Student: The target is methylated-DNA--protein-cysteine methyltransferase, a DNA repair protein from Actinomycetota. The site spans helices and neighbouring loops, and the design is a 75-residue minibinder.

Target: MLFTSKFSSPIGSIRFVSTADNLKQVILPTQSLSARLSHDLESKEIPLLLQCAEQLEDYFLGKRKVFSLPLEPEGTPFQVKAWMALCSINYGETVTYGQQAKAVGVPNGARPVGSANALNPLPIILPCHRVIGSDGKLRGYAGGTDQLHIKEFLINHERANF

Starting binder: SESEEEGEADDEDLTEEERRERDKRHIEQAIELAKKNKIQDENLLLNFLKKEFKKYPDLKKEHKDFLEDLEKRVQ

Predicted complex (target, then binder):
Amino acid sequence: MLFTSKFSSPIGSIRFVSTADNLKQVILPTQSLSARLSHDLESKEIPLLLQCAEQLEDYFLGKRKVFSLPLEPEGTPFQVKAWMALCSINYGETVTYGQQAKAVGVPNGARPVGSANALNPLPIILPCHRVIGSDGKLRGYAGGTDQLHIKEFLINHERANF
Amino acid sequence: SESEEEGEADDEDLTEEERRERDKRHIEQAIELAKKNKIQDENLLLNFLKKEFKKYPDLKKEHKDFLEDLEKRVQ
């Protein structure tokens, strides 16, 4: 059984998808809900989803810099490894794709790490917005260049509250 | 360039044993990443390992002490 709720934020409406015990997806305003997830999905403010909303509200207010939520994103072992490296990047800081690749033991793997970040099912909470090109350019966010304004907002938000 | 990319090959191009060895490598690297760095949300690693160790029970045995220690920390 999957549960969903919406959260109103400065970047627009964000949707959460969870089991009773683990957060599975955060869906940005410009993203679509996966059709695979829609068949057992109940719109309900279960305790976990209320906790997610509270923590994201505090994040956007500048009061929260670290999330404490049970996460179970779906991915290959390589993808999960890449996403775990995101959890080591401190609030208000950025690293390059090459630095992330080195951290996961694949020093020439900046491109496959970037591909894994594009498929991150838990943006903001798994902070792929903190990864930039070695030239300082943002490159992409959430699978496209159409979401770069969200990435820029998040980077600037964190820097302003650092 | 036209060289193969290091890191991730499609499952359909791999034998069962090749997929297992690739997955084993990434699982072990994830464990080493957690040992070297402060992971802000260790329940992510725990949930991932529980799923993967169902697929690869021999890896669970190899990492038993680490897994038990992680379970205590996530409680």
């Amino acid at each position: 059984m999957l549960f969903t709720s919406k959260f109103s934020s400065p970047i627009g409406s964000i949707r959460f998808v969870s089991t009773a015990d683990n957060l599975k997806q955060v869906i940005l305003p410009t993203q679509s809900l996966s059709a695979r997830l829609s068949h057992d999905l109940e719109s309900k403010e279960i305790p976990l989803l209320l906790q997610c909303a509270e923590q994201l509200e505090d994040y956007f207010l500048g009061k929260r810099k670290v999330f404490s939520l049970p996460l179970e994103p779906e991915g290959t072992p390589f993808q999960v490894k890449a996403w775990m490296a995101l959890c080591s990047i401190n609030y208000g800081e950025t690293v390059t794709y090459g630095q992330q690749a080195k951290a996961v033991g694949v020093p020439n793997g900046a491109r496959p790490v970037g591909s894994a970040n594009a498929l991150n099912p838990l943006p903001i909470i798994l902070p792929c917005h903190r990864v930039i090109g070695s030239d300082g350019k943002l490159r992409g966010y959430a699978g496209g260049t159409d979401q770069l304004h969200i990435k820029e907002f998040l980077i600037n938000h964190e820097r302003a509250n650092f | 360039s036209e060289s193969e990319e290091e890191g991730e090959a499609d499952d359909e191009d791999l034998t069962e044993e090749e997929r297992r060895e690739r997955d084993k490598r990434h699982i072990e690297q994830a464990i080493e990443l957690a040992k070297k760095n402060k992971i802000q949300d260790e329940n992510l690693l725990l949930n991932f390992l529980k799923k993967e160790f169902k697929k690869y029970p021999d890896l669970k045995k190899e990492h038993k002490d680490f897994l038990e220690d992680l379970e205590k920390r996530v409680q």

How do they meet?

Tutor: All structures and binding outcomes here are computed, not measured, and may be mistaken. Binder helices 2 and 3 cover a largely nonpolar surface including target L71, P73, P77, F78, V80 and M84. Around it, binder H26 and Q29 hydrogen-bond to target K81, while binder N43 and N47 bond to the backbone of target L71.

Student: What happens with E5D+K51E?

Tutor: It ranks far worse than the start, with no reliable bound arrangement. Binder E5 has no stable contact, but K51 forms a salt bridge with target E74. Reversing that charge probably turns attraction into repulsion, though the mutation isn't isolated.

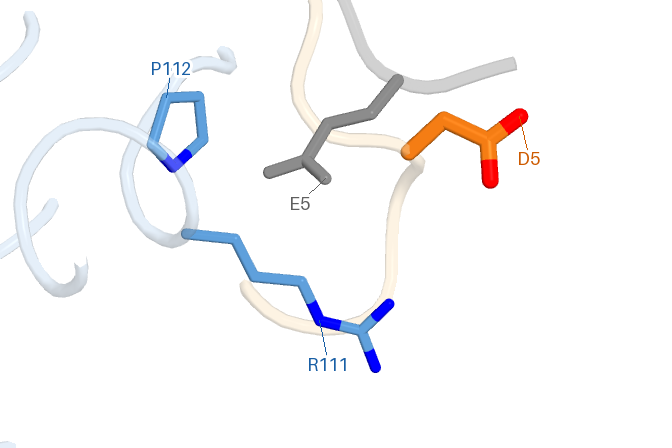
Binder E5D near target R111 and P112, with the old side chain gray, the new one orange and target residues blue. Here and below, any dashes link polar atoms that lie close in one sampled model; only those that persist from model to model count as bonds in the text.

Student: And E8D+A30M?

Tutor: This variant is far inferior by the score and cannot be placed with confidence. Originally, binder E8 rests on target F78, and binder A30 on target M84. Methionine may be too bulky for alanine's space.

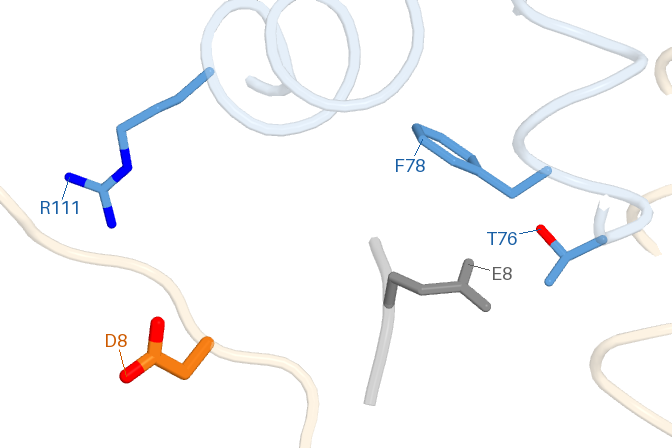
Binder E8D near target T76, F78 and R111, with the variant laid onto the earlier pose.

Student: How about D23S+K51L?

Tutor: It is predicted to bind far worse, and its placement is uncertain. Serine shortens the side chain touching target P77, and leucine cannot make the salt bridge to target E74. Either could matter.

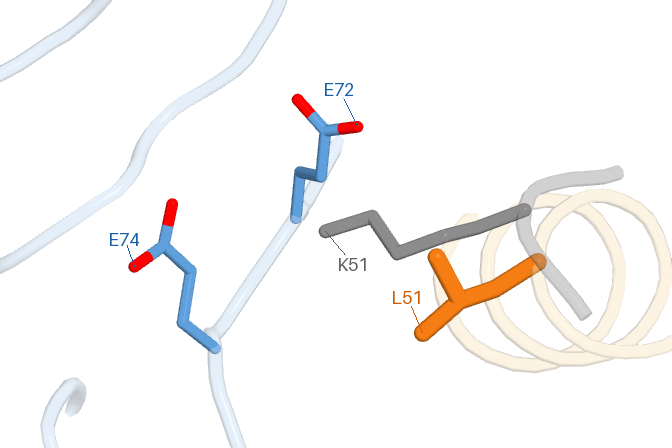
Binder K51L near target E72 and E74.

Student: What does E8D+Q40T do?

Tutor: It ranks better and becomes the current lead. In the binder's loop, Q40 only grazes target V66, F67 and C87, whereas T40 sits against C87 and hydrogen-bonds to its backbone. Threonine's short, hydroxyl-bearing side chain seems suited to that close approach. Binder I27 also gains contact with target P77, and binder L44 with target L126, while D8 loses target F78. The loop bond is a plausible cause, but the mutations come together.

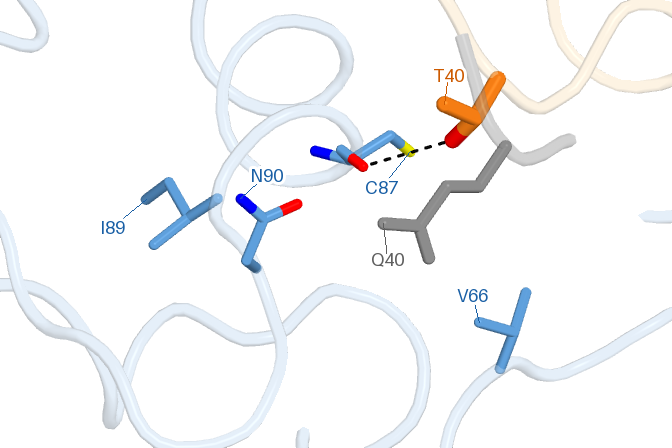
Binder Q40T near target V66, C87, I89 and N90.

Student: Building on that, Q29W+I39F?

Tutor: The variant ranks far worse, without a dependable pose. In the lead, binder Q29 hydrogen-bonds to target K81, and binder I39 lies against target M84. Tryptophan lacks glutamine's oxygen for accepting a bond from lysine, and either new aromatic group might crowd the interface.

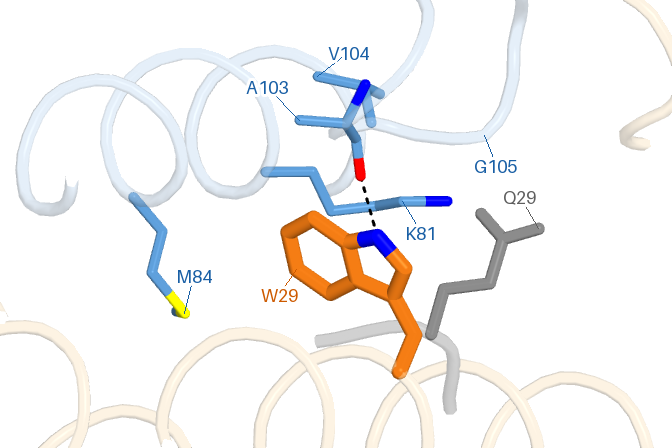
Binder Q29W near target K81, M84, A103, V104 and G105.

Student: What about E2V+N47H?

Tutor: Predicted binding is far worse, and the pose is unresolved. Binder E2 has no lasting contact, but N47 hydrogen-bonds to target N22 and the L71 backbone and leans on target E72. Histidine's ring probably cannot reproduce the small amide's bonding geometry.

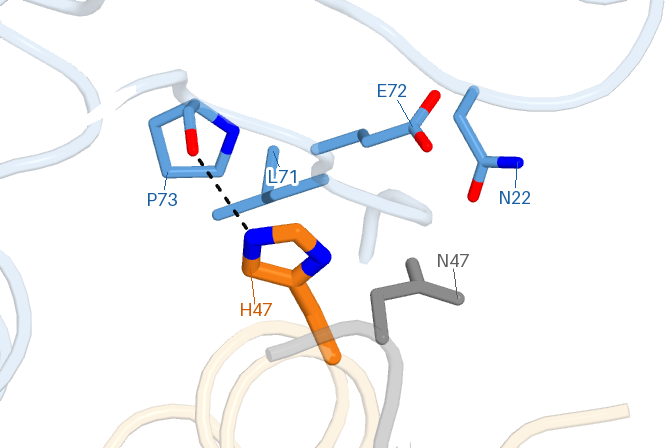
Binder N47H near target N22, L71, E72 and P73.

Student: And E2Q+L33V?

Tutor: By the score it is far inferior, with no trustworthy placement. In this lead, binder L33 merely brushes target K81, A103 and V104, and E2 holds nothing, so the contacts explain little. Valine is shorter and less comfortable in a helix, which might unsettle helix 2.

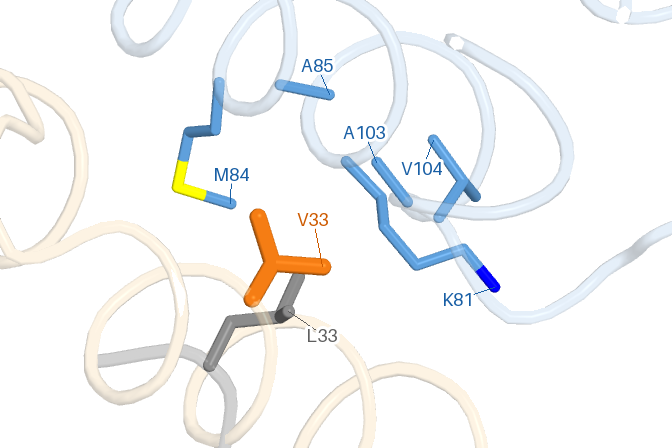
Binder L33V near target K81, M84, A85, A103 and V104.

Student: How does S3I+N47H fare?

Tutor: It ranks far worse and has no convincing pose. Binder S3 makes no persistent contact. Since N47H gives the same result with different partners, suspicion falls on disrupting asparagine's bonds to target N22 and L71.

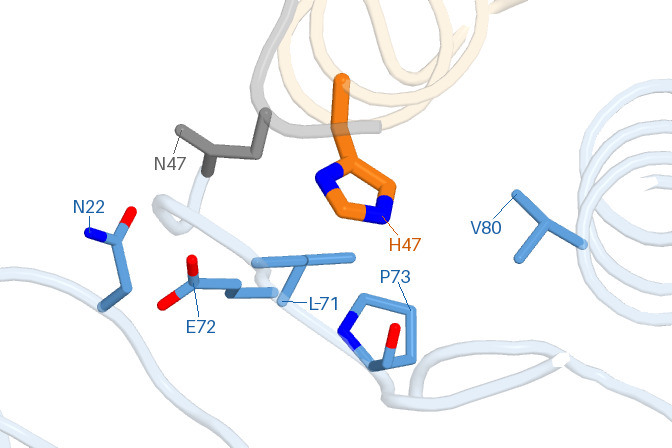
Binder N47H near target N22, L71, E72, P73 and V80.

Student: What follows from L44M+H63Y?

Tutor: It is predicted to bind far worse. Binder M44 touches target L71, P73, M84 and L126 just as leucine does, and position 63 stays off the interface. Binder E52 gains target P77, but T40 loses its bond to the target C87 backbone. Perhaps methionine's different shape shifts the nearby loop.

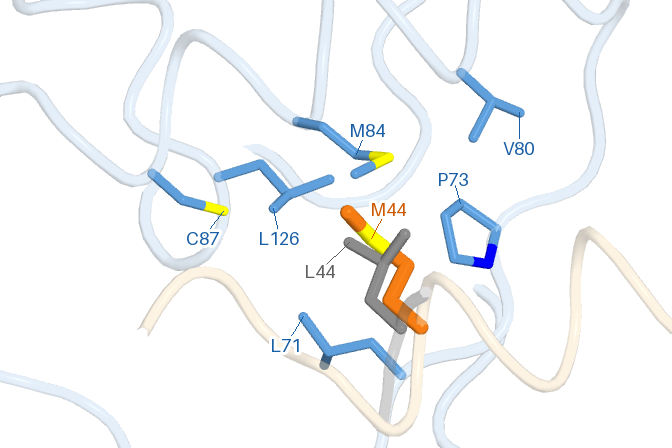
Binder L44M near target L71, P73, M84 and L126.

Student: And S3E+D41Q?

Tutor: This one is superior by the score, so both mutations join the current lead. Position 3 still has no stable contact. Binder D41 simply rests on target L71, whereas Q41 also touches target C87 and hydrogen-bonds to the target F67 backbone. A longer, neutral amide can donate bonds and probably suits these nonpolar surroundings better than a charge. Nearby, binder T40 trades its packing against target C87 for V66 and adds a backbone-to-backbone bond with C87, while binder N43 gains a bond to the target L69 backbone.

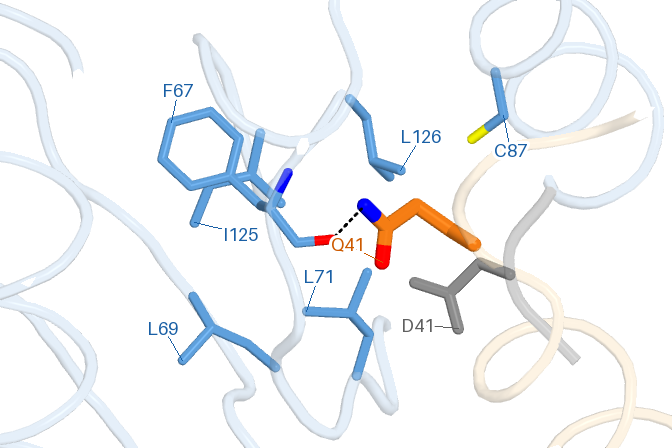
Binder D41Q near target F67, L69, L71 and C87.

Student: What about H26N+L33F?

Tutor: It ranks better and becomes the current lead. Binder L33 by now touches target M84 and A85; F33 keeps those and extends to S88, A103 and V104. The broad ring plausibly covers this mostly nonpolar patch more fully. Binder N26 retains histidine's contacts with target P77 and F78 and its bond to K81, though it stops packing against that lysine. Binder I39 also regains target M84. Neither mutation can take sole credit.

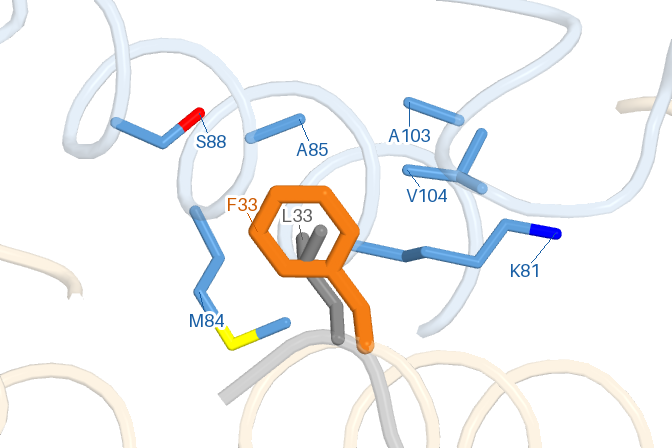
Binder L33F near target M84, A85, S88, A103 and V104.

Student: How does E3S+D8G compare?

Tutor: It ranks about the same, so the lead stays. Binder D8 touches target F78 in this lead, and glycine gives that up, suggesting the contact is dispensable. Position 3 remains uninvolved, and restoring its serine hints that D41Q matters more than S3E.

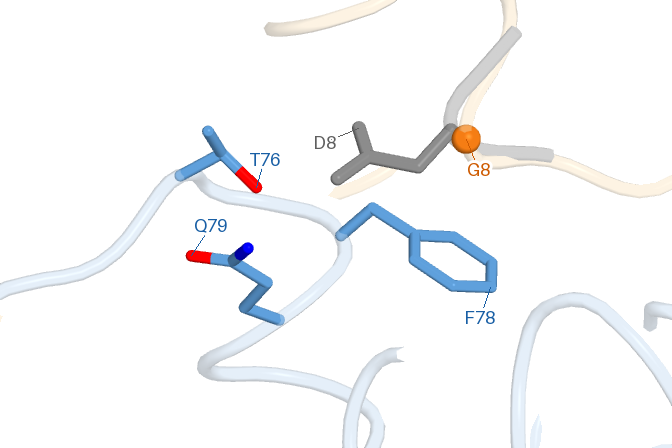
Binder D8G near target T76, F78 and Q79.

Student: And D23F+L45I?

Tutor: The pair is far inferior by the score. Binder F23 loses aspartate's contact with target P77. I45 still meets target M84, and binder Q41 gains packing against target F67. The lost contact, or isoleucine's branching within helix 3, could be responsible.

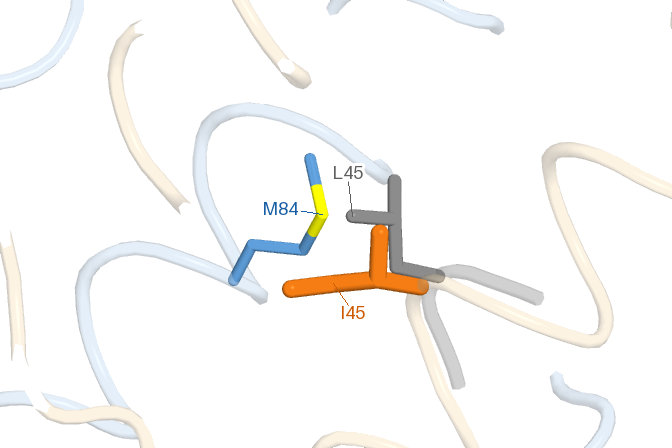
Binder L45I near target M84.

Student: What does D13L+Q41N give?

Tutor: Predicted binding is essentially unchanged, and the lead is kept. Position 13 has no steady contact either way. Binder N41 keeps target L71, loses C87, and bonds to the backbone of L69 instead of F67, while binder N43 picks up target P70. Apparently either neutral amide can find a backbone partner here.

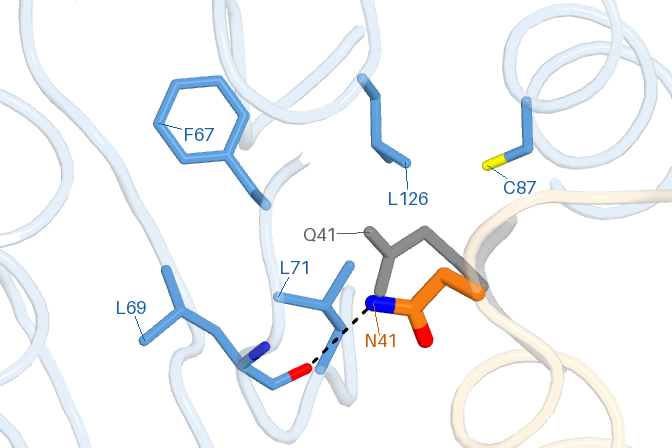
Binder Q41N near target F67, L69, L71 and C87.

Student: How about D8E+F48H?

Tutor: It ranks roughly level and isn't carried forward. Binder E8 keeps the contact with target F78, and H48 covers target P77 and V80 as phenylalanine does. A flat ring may be enough there, even a more polar one.

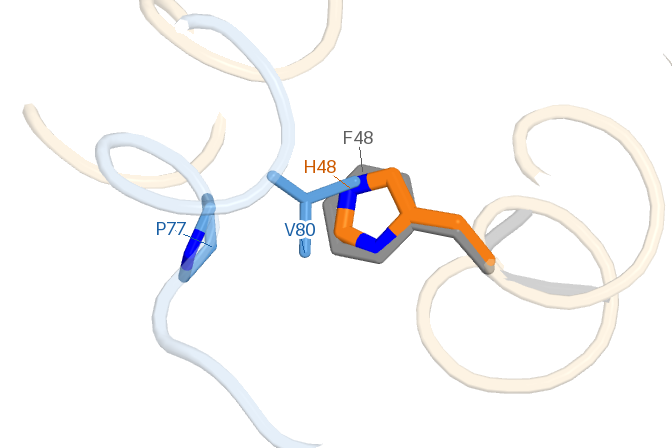
Binder F48H near target P77 and V80.

Student: And E3M+E6I?

Tutor: It is comparable by the score, leaving the lead in place. Position 3 still engages nothing, and position 6 swaps a glancing touch on target F78 for one on P112. Nonpolar side chains on helix 1 seem to find little to hold.

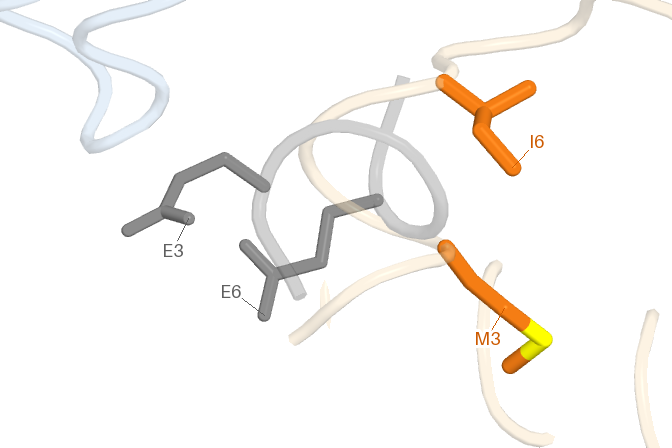
Binder E6I and E3M, with the old binder laid onto the new pose and no target residue close enough to draw.

Student: What happens with D8L+L44K?

Tutor: It ranks far worse, with no credible bound pose. In the lead, binder D8 touches target F78, and L44 nestles against target P73 and L126. Since position 8 tolerates other replacements, the likelier cause is lysine's charge in a nonpolar hollow.

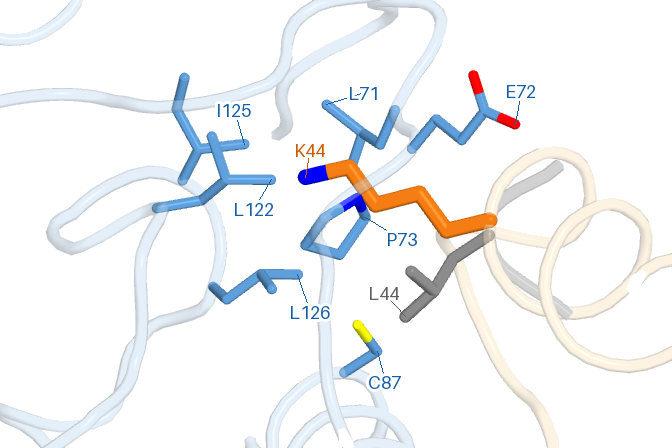
Binder L44K near target L71, P73, I125 and L126, with the variant laid onto the earlier pose.

Student: Which design is best overall?

Tutor: The one carrying S3E+E8D+H26N+L33F+Q40T+D41Q. It is predicted to bind far better than the start, and its interface is modelled with confidence.

Final binder: SEEEEEGDADDEDLTEEERRERDKRNIEQAIEFAKKNKITQENLLLNFLKKEFKKYPDLKKEHKDFLEDLEKRVQ

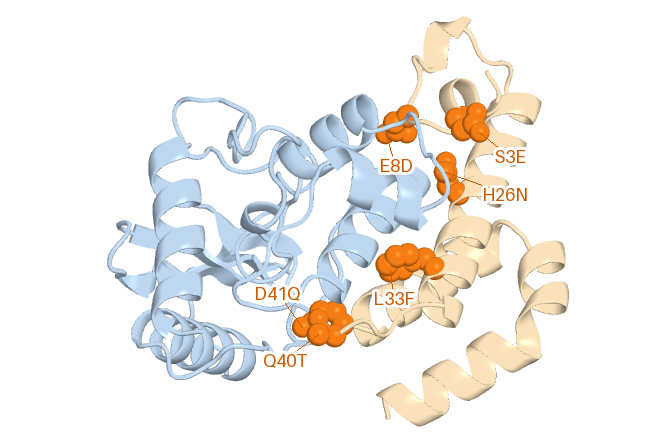
The final complex, with the target pale blue, the binder pale orange and side chains that differ from the start as orange spheres.

Student: So what does this target want from a binder?

Tutor: The predictions favor a nonpolar centre: binder A30, F33, I39 and L45 around target M84, with F33's ring reaching target A103 and V104; leucine at 44 against target P73 and L126; and phenylalanine or histidine at 48 over target P77 and V80.

Beside that, they favor neutral polar side chains that bond to the target's backbone: threonine at 40, an amide at 41, and asparagines at 43 and 47. Binder N26 and Q29 engage target K81, binder D23 rests on target P77, and binder K51 pairs with target E72 and E74, despite the like charge of nearby target K24. Binder positions 3, 6, 8 and 13 look permissive.

Because the mutations come in pairs, individual blame is inferred. Still, the predictions disfavor variants that remove the positive charge at 51, put histidine at 47, or place lysine or methionine at 44, along with those carrying bulky replacements at 23, 29, 30 or 39, valine at 33, or isoleucine at 45.